# Side-chain changes at a nanobody interface with UmuD

A tryptophan on a β-strand marked the binding site on bacterial UmuD, whose cleaved form is a subunit of DNA polymerase V. Around it lay strands rich in hydrophobic residues and a loop carrying charged ones. All structures and binding outcomes described here came from prediction, and none was measured.

Target sequence: MASEKGLYVTEIIPYEQHTHIECQLLLQRAPAGFPSPGDDYIDKTLDLNELVIKHPAATFFLRVQGESMKDAGIFDGDILVVDRSLEAVSNDIVVAVLNGDLVVKKLEITNDSRIRLVASNSSYTPIEITQDMKFEIWGVVTYSLHPHKFKRIP

Starting nanobody: QVQLQESGGGLVQAGGSLRLSCAASGSLSSFITTGWYRQAPGKEREFVATIISVGYTNYADSVKGRFTISRDNAKNTVYLQMNSLKPEDTAVYYCAVGRGIVTQPPEAYRYWGQGTQVTVSS

The predicted pose of the binder on its target:
């Protein structure tokens, strides 16, 4: 039996808004690019909640462990932003229930409408969804948060 | 662009059966998910049943064992067979289709029918 770890969910946290914090977003407006004052590049503010939370009642944060999605930029210890109100289409990263287990995979829908769950890691075999499986898309992953300086998100 | 129209609703006594139909104006074979939802007065639209392209079906706990979803791509029709009906099944029933896989919340569907009333008398 292969004992490789997939990417698995360790915590599910519903979104609840507690704060509104606006920070400046630096934009490059002139790619032909003389040095310009910083105010030419800053023309709006950003609240991260407003950026990543499109449907608050359907948004959840999932803490994950494992390496099976590293080629999609999802790493051990990340927090995923998951929206349960979205239609899952081919090439989306999804959280799925598969035979009672909660898994994070890339969704593939072939031209003949077959459905596969694929790790973004070539070491893992795709799973084709068949009628005898218990299968549900739990939600669509829209963002991931990966810590660099602090190593872990509390 | 697809249009959906439900039919088969009506008044039925508790314990009875109805079969709802949903006719599509476009080809259903291009849609991965088809489903039925219902809305009772003063309540939000709730999940009833889905079927996806591999034939996988899912049902709300409140209807499991009593309702059966099916679709016939050749006839461009989605069906909901409702048996052992209860007064709490009274609602407007809507069919919906999605080009991808849809979770439970109705907000993910883009194509809805107009609805058909089902009333179950006690």
């Amino acid at each position: 039996m292969a004992s490789e770890k997939g990417l698995y969910v360790t915590e599910i946290i519903p979104y609840e808004q507690h704060t509104h914090i606006e920070c400046q977003l630096l934009l490059q407006r002139a790619p032909a690019g003389f040095p310009s004052p910083g105010d030419d590049y800053i023309d709006k503010t950003l609240d991260l909640n407003e950026l990543v939370i499109k449907h608050p009642a359907a948004t959840f944060f999932l803490r994950v462990q494992g390496e099976s999605m590293k080629d999609a930029g999802i790493f051990d210890g990340d927090i995923l932003v998951v929206d349960r109100s979205l239609e899952a289409v081919s090439n989306d990263i999804v959280v799925a229930v598969l035979n009672g287990d909660l898994v994070v995979k890339k969704l593939e829908i072939t031209n003949d409408s077959r459905i596969r769950l694929v790790a973004s890691n070539s070491s893992y075999t795709p799973i084709e969804i068949t009628q005898d499986m218990k299968f549900e898309i739990w939600g669509v992953v829209t963002y991931s948060l990966h810590p660099h300086k602090f190593k872990r998100i509390p | 662009q697809v249009q959906l129209q439900e039919s088969g609703g009506g008044l039925v006594q508790a314990g009875g059966s109805l079969r709802l139909s949903c006719a599509a104006s476009g080809s259903l074979s291009s849609f991965i998910t088809t489903g039925w939802y219902r809305q009772a007065p003063g309540k939000e639209r709730e999940f009833v049943a889905t079927i996806i392209s591999v034939g996988y079906t899912n049902y709300a706990d409140s209807v499991k064992g009593r309702f059966t979803i099916s679709r016939d791509n050749a006839k461009n029709t989605v069906y909901l067979q409702m048996n052992s009906l209860k007064p709490e099944d009274t609602a407007v029933y809507y069919c919906a289709v999605g080009r991808g896989i849809v979770t439970q919340p109705p907000e993910a569907y883009r194509y809805w029918g107009q609805g058909t009333q089902v009333t179950v008398s006690s």

Residues were numbered sequentially along each chain, without an antibody numbering scheme. Each design was built from and compared with the best one so far, called the template.

## CDR3 beside the target's glutamates

The p.Gly98Ala design was predicted to bind about as well as the starting template. Like glycine, alanine only grazed target Glu87. Elsewhere, binder Tyr56 shifted from target Phe135 to Ile115 and Ile129, while binder Thr103 lost its hydrogen bond to the target Arg84 backbone and met target Glu136. The change was not kept.

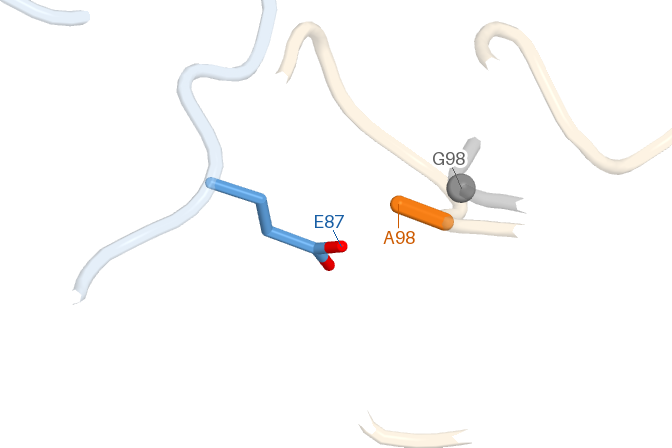
The p.Gly98Ala change beside target Glu87, with the old side chain in gray, the new one in orange and the target residue in blue. Throughout, dashed lines are the polar contacts of just the one model drawn; some don't hold up in repeat predictions, and the text doesn't count them.

The next design combined p.Thr34Ala and p.Gln104Arg, and predicted affinity improved greatly. In CDR3, Gln104 had only brushed target Glu136, whereas the longer, positively charged arginine formed a salt bridge with it. Position 34 in CDR1 made no steady target contact before or after, and binder Tyr56 again moved toward target Ile115 and Ile129. The salt bridge was the likelier source of the gain, although neither change was tested alone. This design became the template.

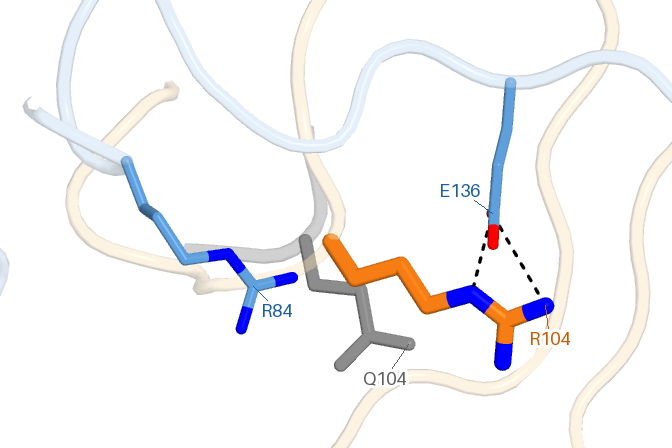
The p.Gln104Arg change with target Arg84 and Glu136.

## CDR2 and the hydrophobic strands

After p.Gly55Ala and p.Asn58His, the binder was expected to bind more loosely. Its Ala55 rested against target Gln131, and His58 traded asparagine's hydrogen bond to the target Phe135 backbone for a hydrogen bond and packing with target Glu136. Binder Ile32 and Tyr56 lost their packing against target Ile109 and Gln131, respectively. The new contacts apparently did not repay these losses, and the template stood.

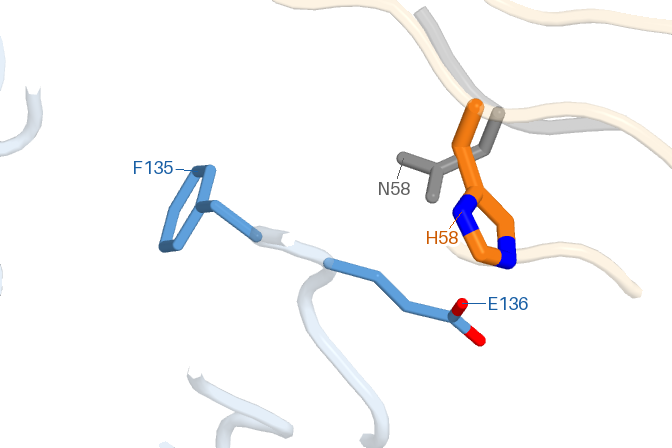
The p.Asn58His change with target Phe135 and Glu136.

The design carrying p.Asn58Lys and p.Ile101Pro was predicted to bind far less avidly than the template. It could not be placed reliably on the target and was dropped. Binder Ile101 had made a backbone hydrogen bond with target Ala88 and nestled among target Leu107, Ile109, Ile115, Phe135 and Ile137. Proline has neither an amide hydrogen nor isoleucine's reach, but lysine may also have cost binder position 58 its hydrogen bond.

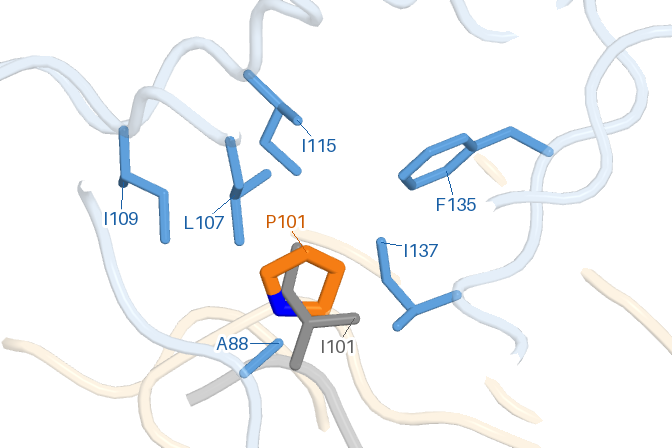
The p.Ile101Pro change with target Ala88, Leu107, Ile109, Ile115, Phe135 and Ile137.

With p.Tyr56Pro alone, computed affinity improved. The CDR2 tyrosine had lain against target Ile115 and Ile129 through Gln131, hydrogen bonding to the backbone of Ile129 and Thr130. Proline gave up those bonds and sat against target Thr130, Gln131 and Phe135, while binder Val54 took over the contact with target Ile115. A compact, rigid residue may have let the loop fit more closely. The change was carried forward.

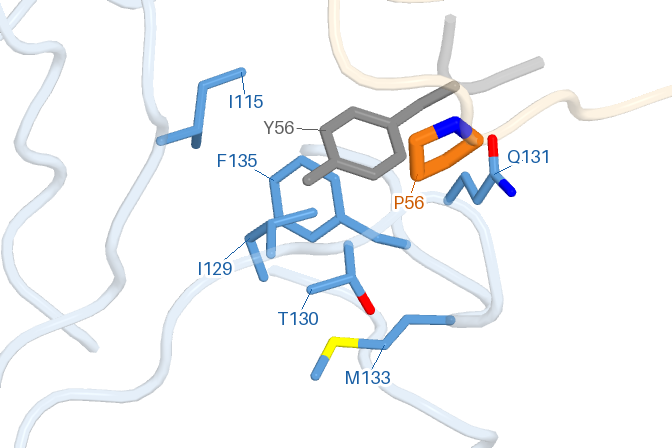
The p.Tyr56Pro change with target Ile115, Ile129, Thr130, Gln131 and Phe135.

## The surface around target Arg84 and Glu136

After p.Ile52Leu and p.Pro105Phe, the binder was expected to bind much as before. In CDR2, Leu52 preserved isoleucine's contact with target Phe135. In CDR3, Phe105 kept proline's contact with target Arg84 and reached target Ala58 and Phe60 as well. The broader contact brought no evident benefit, and neither change was adopted.

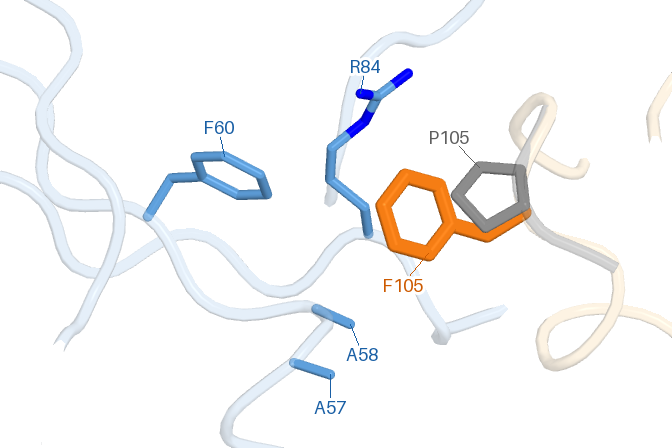
The p.Pro105Phe change with target Ala57, Ala58, Phe60 and Arg84.

The p.Thr103Gln and p.Arg104Tyr design was predicted to bind much less avidly than the template. Binder Gln103 touched target Glu136 and Ile137 but lacked threonine's hydrogen bond to the target Arg84 backbone and its contact with the site's tryptophan, Trp138. Binder Tyr104 replaced the salt bridge to target Glu136 with a hydrogen bond and packing. Either the longer side chain at 103 or the lost charge at 104 could have been responsible, and both changes were discarded.

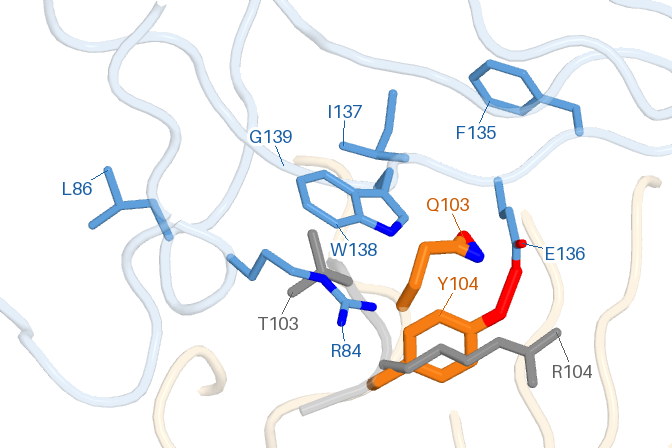
The p.Thr103Gln and p.Arg104Tyr changes with target Arg84, Glu136, Ile137 and Trp138.

The single change p.Asn58Phe followed, and predicted affinity fell sharply. Binder Asn58 had hydrogen bonded to the target Phe135 backbone while resting on target Glu136. With phenylalanine, no dependable model of the complex emerged. A bulky ring unable to make that bond probably suited this polar spot poorly, and asparagine was retained.

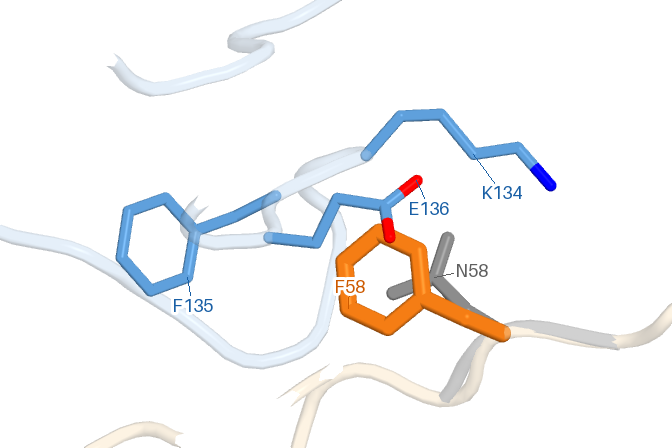
The p.Asn58Phe change, laid onto the template's pose, with target Lys134, Phe135 and Glu136.

After p.Pro56Ile and p.Pro105Gly, modelled binding was looser. Binder Ile56 met the same target residues as proline had, but Gly105 lost target Arg84, and binder Thr103 lost target Trp138. The missing packing, or the flexibility added by removing a proline from each loop, may have explained the decline. The template was unchanged.

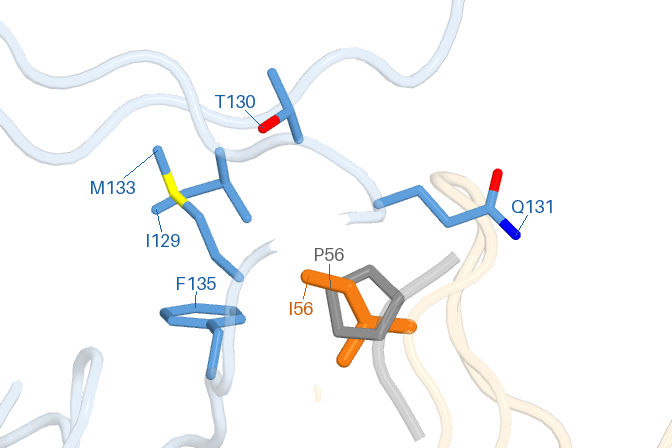
The p.Pro56Ile change with target Thr130, Gln131 and Phe135.

## The target's Glu87 loop and neighbouring strands

The design with p.Asn58Lys and p.Gly100Pro was expected to bind far less avidly than the template. It yielded no trustworthy binding geometry and was set aside. The backbone of binder Gly100 had hydrogen bonded to target Glu87, an arrangement that proline's ring could have disrupted. Binder Asn58 was already known to be sensitive, however, so the loss could not be assigned to either change.

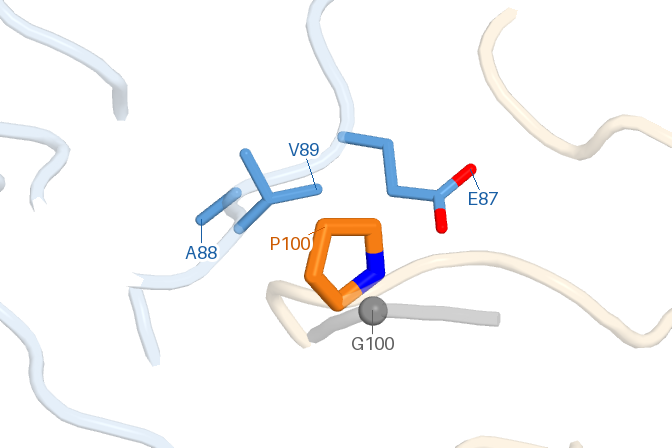
The p.Gly100Pro change, laid onto the template's pose, with target Glu87, Ala88 and Val89.

Next came p.Arg99Ser with p.Gly100Asn, and computed affinity worsened greatly. Both original CDR3 residues had held target Glu87 through their backbones, and the new design's position on the target was uncertain. Serine and asparagine can make the same backbone bonds in principle, so the cause may have been an altered loop shape or the loss of positive charge near the glutamate. Neither was kept.

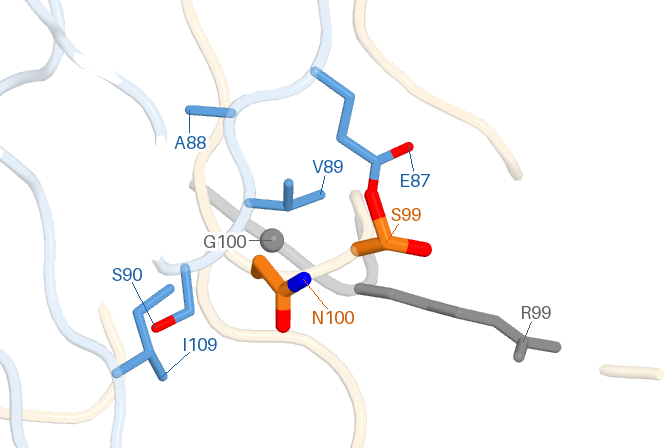
The p.Arg99Ser and p.Gly100Asn changes with target Glu87, Ala88, Val89 and Ser90.

After p.Gly100His and p.Ile101Asn, the binder was predicted to bind far more loosely. Again no reliable complex was obtained, and the template stood. Histidine added bulk where the binder's backbone had approached target Glu87, and asparagine put a polar amide where isoleucine had filled the target's hydrophobic patch. Either could plausibly have unseated CDR3.

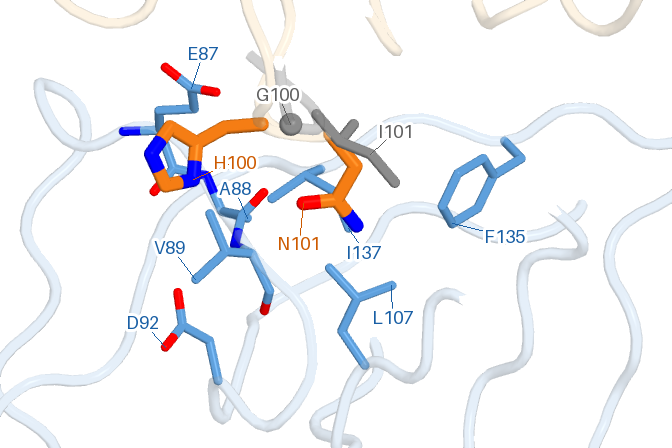
The p.Gly100His and p.Ile101Asn changes, laid onto the template's pose, with target Glu87, Ala88, Leu107, Phe135 and Ile137.

The p.Val54Arg and p.Arg104Met design was expected to bind less avidly than the template. Binder Val54 had lain against target Ile115 and Ile129 and shared a backbone hydrogen bond with target Gln131, whereas arginine only skimmed Gln131. Binder Met104, being uncharged, lost the salt bridge to target Glu136. Each change appeared to mismatch the local chemistry, and both were dropped.

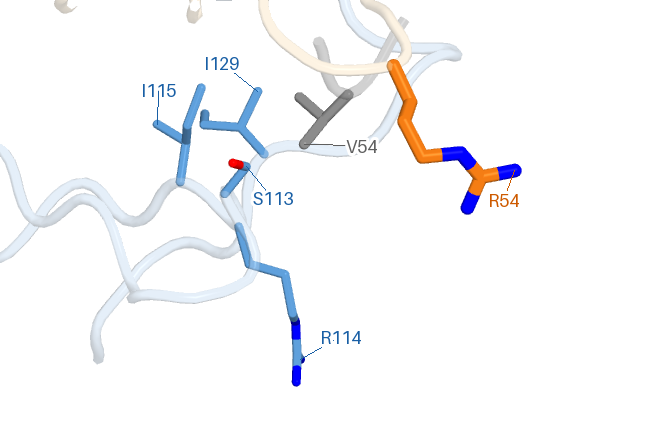
The p.Val54Arg change with target Ser113, Arg114, Ile115 and Ile129.

With p.Gly98Thr and p.Ile101Val, predicted affinity worsened. Binder Val101 kept the backbone bond to target Ala88 and the contacts with target Leu107 and Ile137, but no longer reached Ile109, Ile115 or Phe135. Binder Thr98 gained a hydrogen bond to target Glu87, while binder Arg99 lost its own, and binder Thr103 and Pro105 lost their hold on target Arg84. An underfilled patch or a displaced loop may have been responsible. The template was retained.

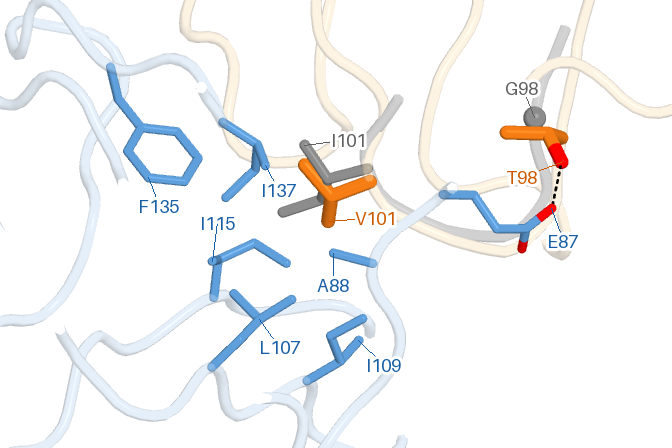
The p.Gly98Thr and p.Ile101Val changes with target Glu87, Ala88, Leu107, Ile109, Ile115, Phe135 and Ile137.

After p.Arg99Phe and p.Ile101Thr, computed binding was far weaker. The design had no well-defined placement and was discarded. Phenylalanine removed the binder's charge beside target Glu87, and threonine offered the hydrophobic patch a smaller, more polar side chain. Every replacement of binder Ile101 had fared poorly, although each came with a second change.

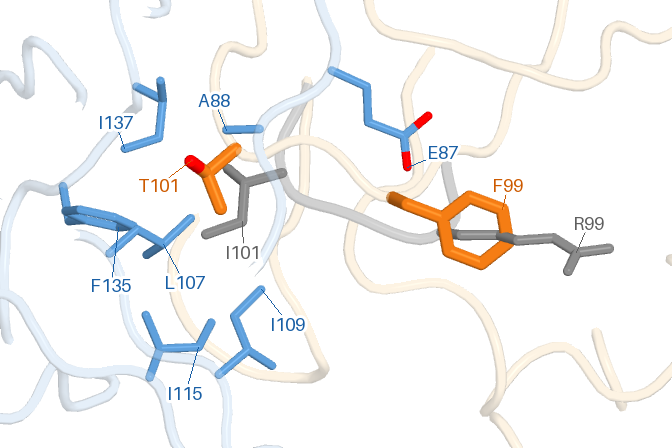
The p.Arg99Phe and p.Ile101Thr changes, laid onto the template's pose, with target Glu87, Leu107, Ile115, Phe135 and Ile137.

## CDR3 near target Phe60

The design carrying only p.Pro105Phe was predicted to bind about as avidly as the template. The ring again extended proline's contact with target Arg84 to Ala58 and Phe60, and binder Thr103 gained packing against target Arg84. These additions were not sufficient for a gain, and the template stayed the same.

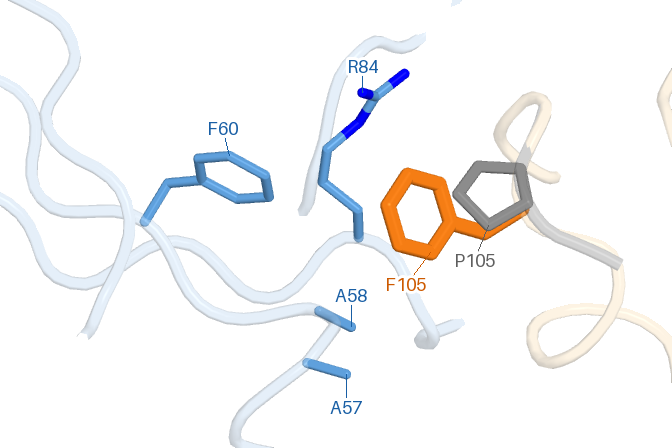
The p.Pro105Phe change beside target Ala57, Ala58, Phe60 and Arg84.

When p.Val102Pro was combined with p.Pro105Phe, predicted affinity improved. Binder Pro102 leaned on target Glu87 as valine had, binder Phe105 again met target Ala58, Phe60 and Arg84, and binder Glu107 newly touched target Ser85. Because p.Pro105Phe alone had been neutral, the gain pointed to Pro102, acting by itself or with the phenylalanine. Its own contact did not explain the result, though proline may have stiffened CDR3 in its bound shape. Both changes were kept.

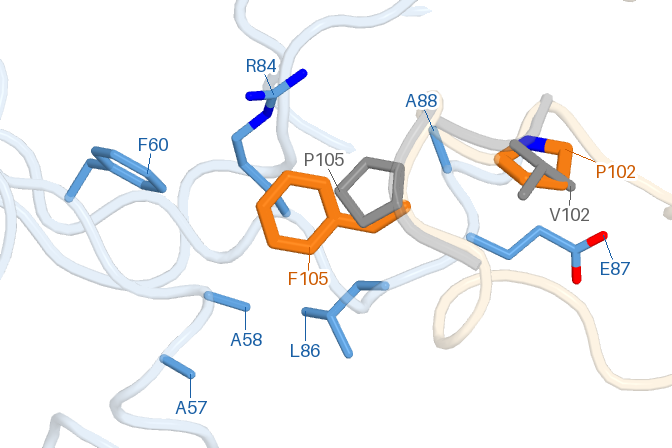
The p.Val102Pro and p.Pro105Phe changes with target Ala58, Phe60, Arg84 and Glu87.

## The whole interface

That last design was the best overall, carrying p.Thr34Ala, p.Tyr56Pro, p.Val102Pro, p.Gln104Arg and p.Pro105Phe. Its interface was modelled with confidence, and it was predicted to bind far better than the starting nanobody.

Final nanobody: QVQLQESGGGLVQAGGSLRLSCAASGSLSSFITAGWYRQAPGKEREFVATIISVGPTNYADSVKGRFTISRDNAKNTVYLQMNSLKPEDTAVYYCAVGRGIPTRFPEAYRYWGQGTQVTVSS

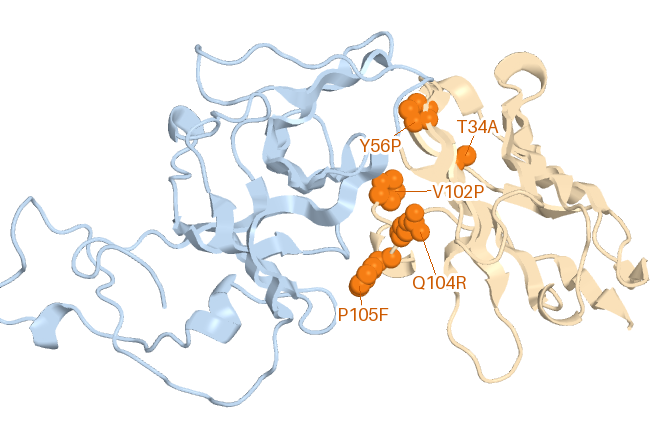
The final complex, with the target in pale blue, the binder in pale orange and the side chains that differ from the start as orange spheres.

The predictions favored a binder whose CDR3 carried much of the interface. Its Arg99 and Gly100 presented their backbones to target Glu87, its Ile101 filled the hydrophobic patch, its small, polar Thr103 linked the target Arg84 backbone with Trp138, and its Arg104 supplied a positive charge for target Glu136. In CDR2, they favored a hydrophobic valine at 54, proline at 56 and a small hydrogen-bonding asparagine at 58. Proline at binder position 102 was favored alongside Phe105, which was neutral alone.

The predictions disfavored larger residues at binder position 58, any replacement tried for Gly100, smaller or polar residues at 101, glutamine at 103, arginine at 54, glycine at 105, and loss of arginine at 99 or 104. Apart from phenylalanine at 58, these cautions rested on paired changes and were less certain for any one position.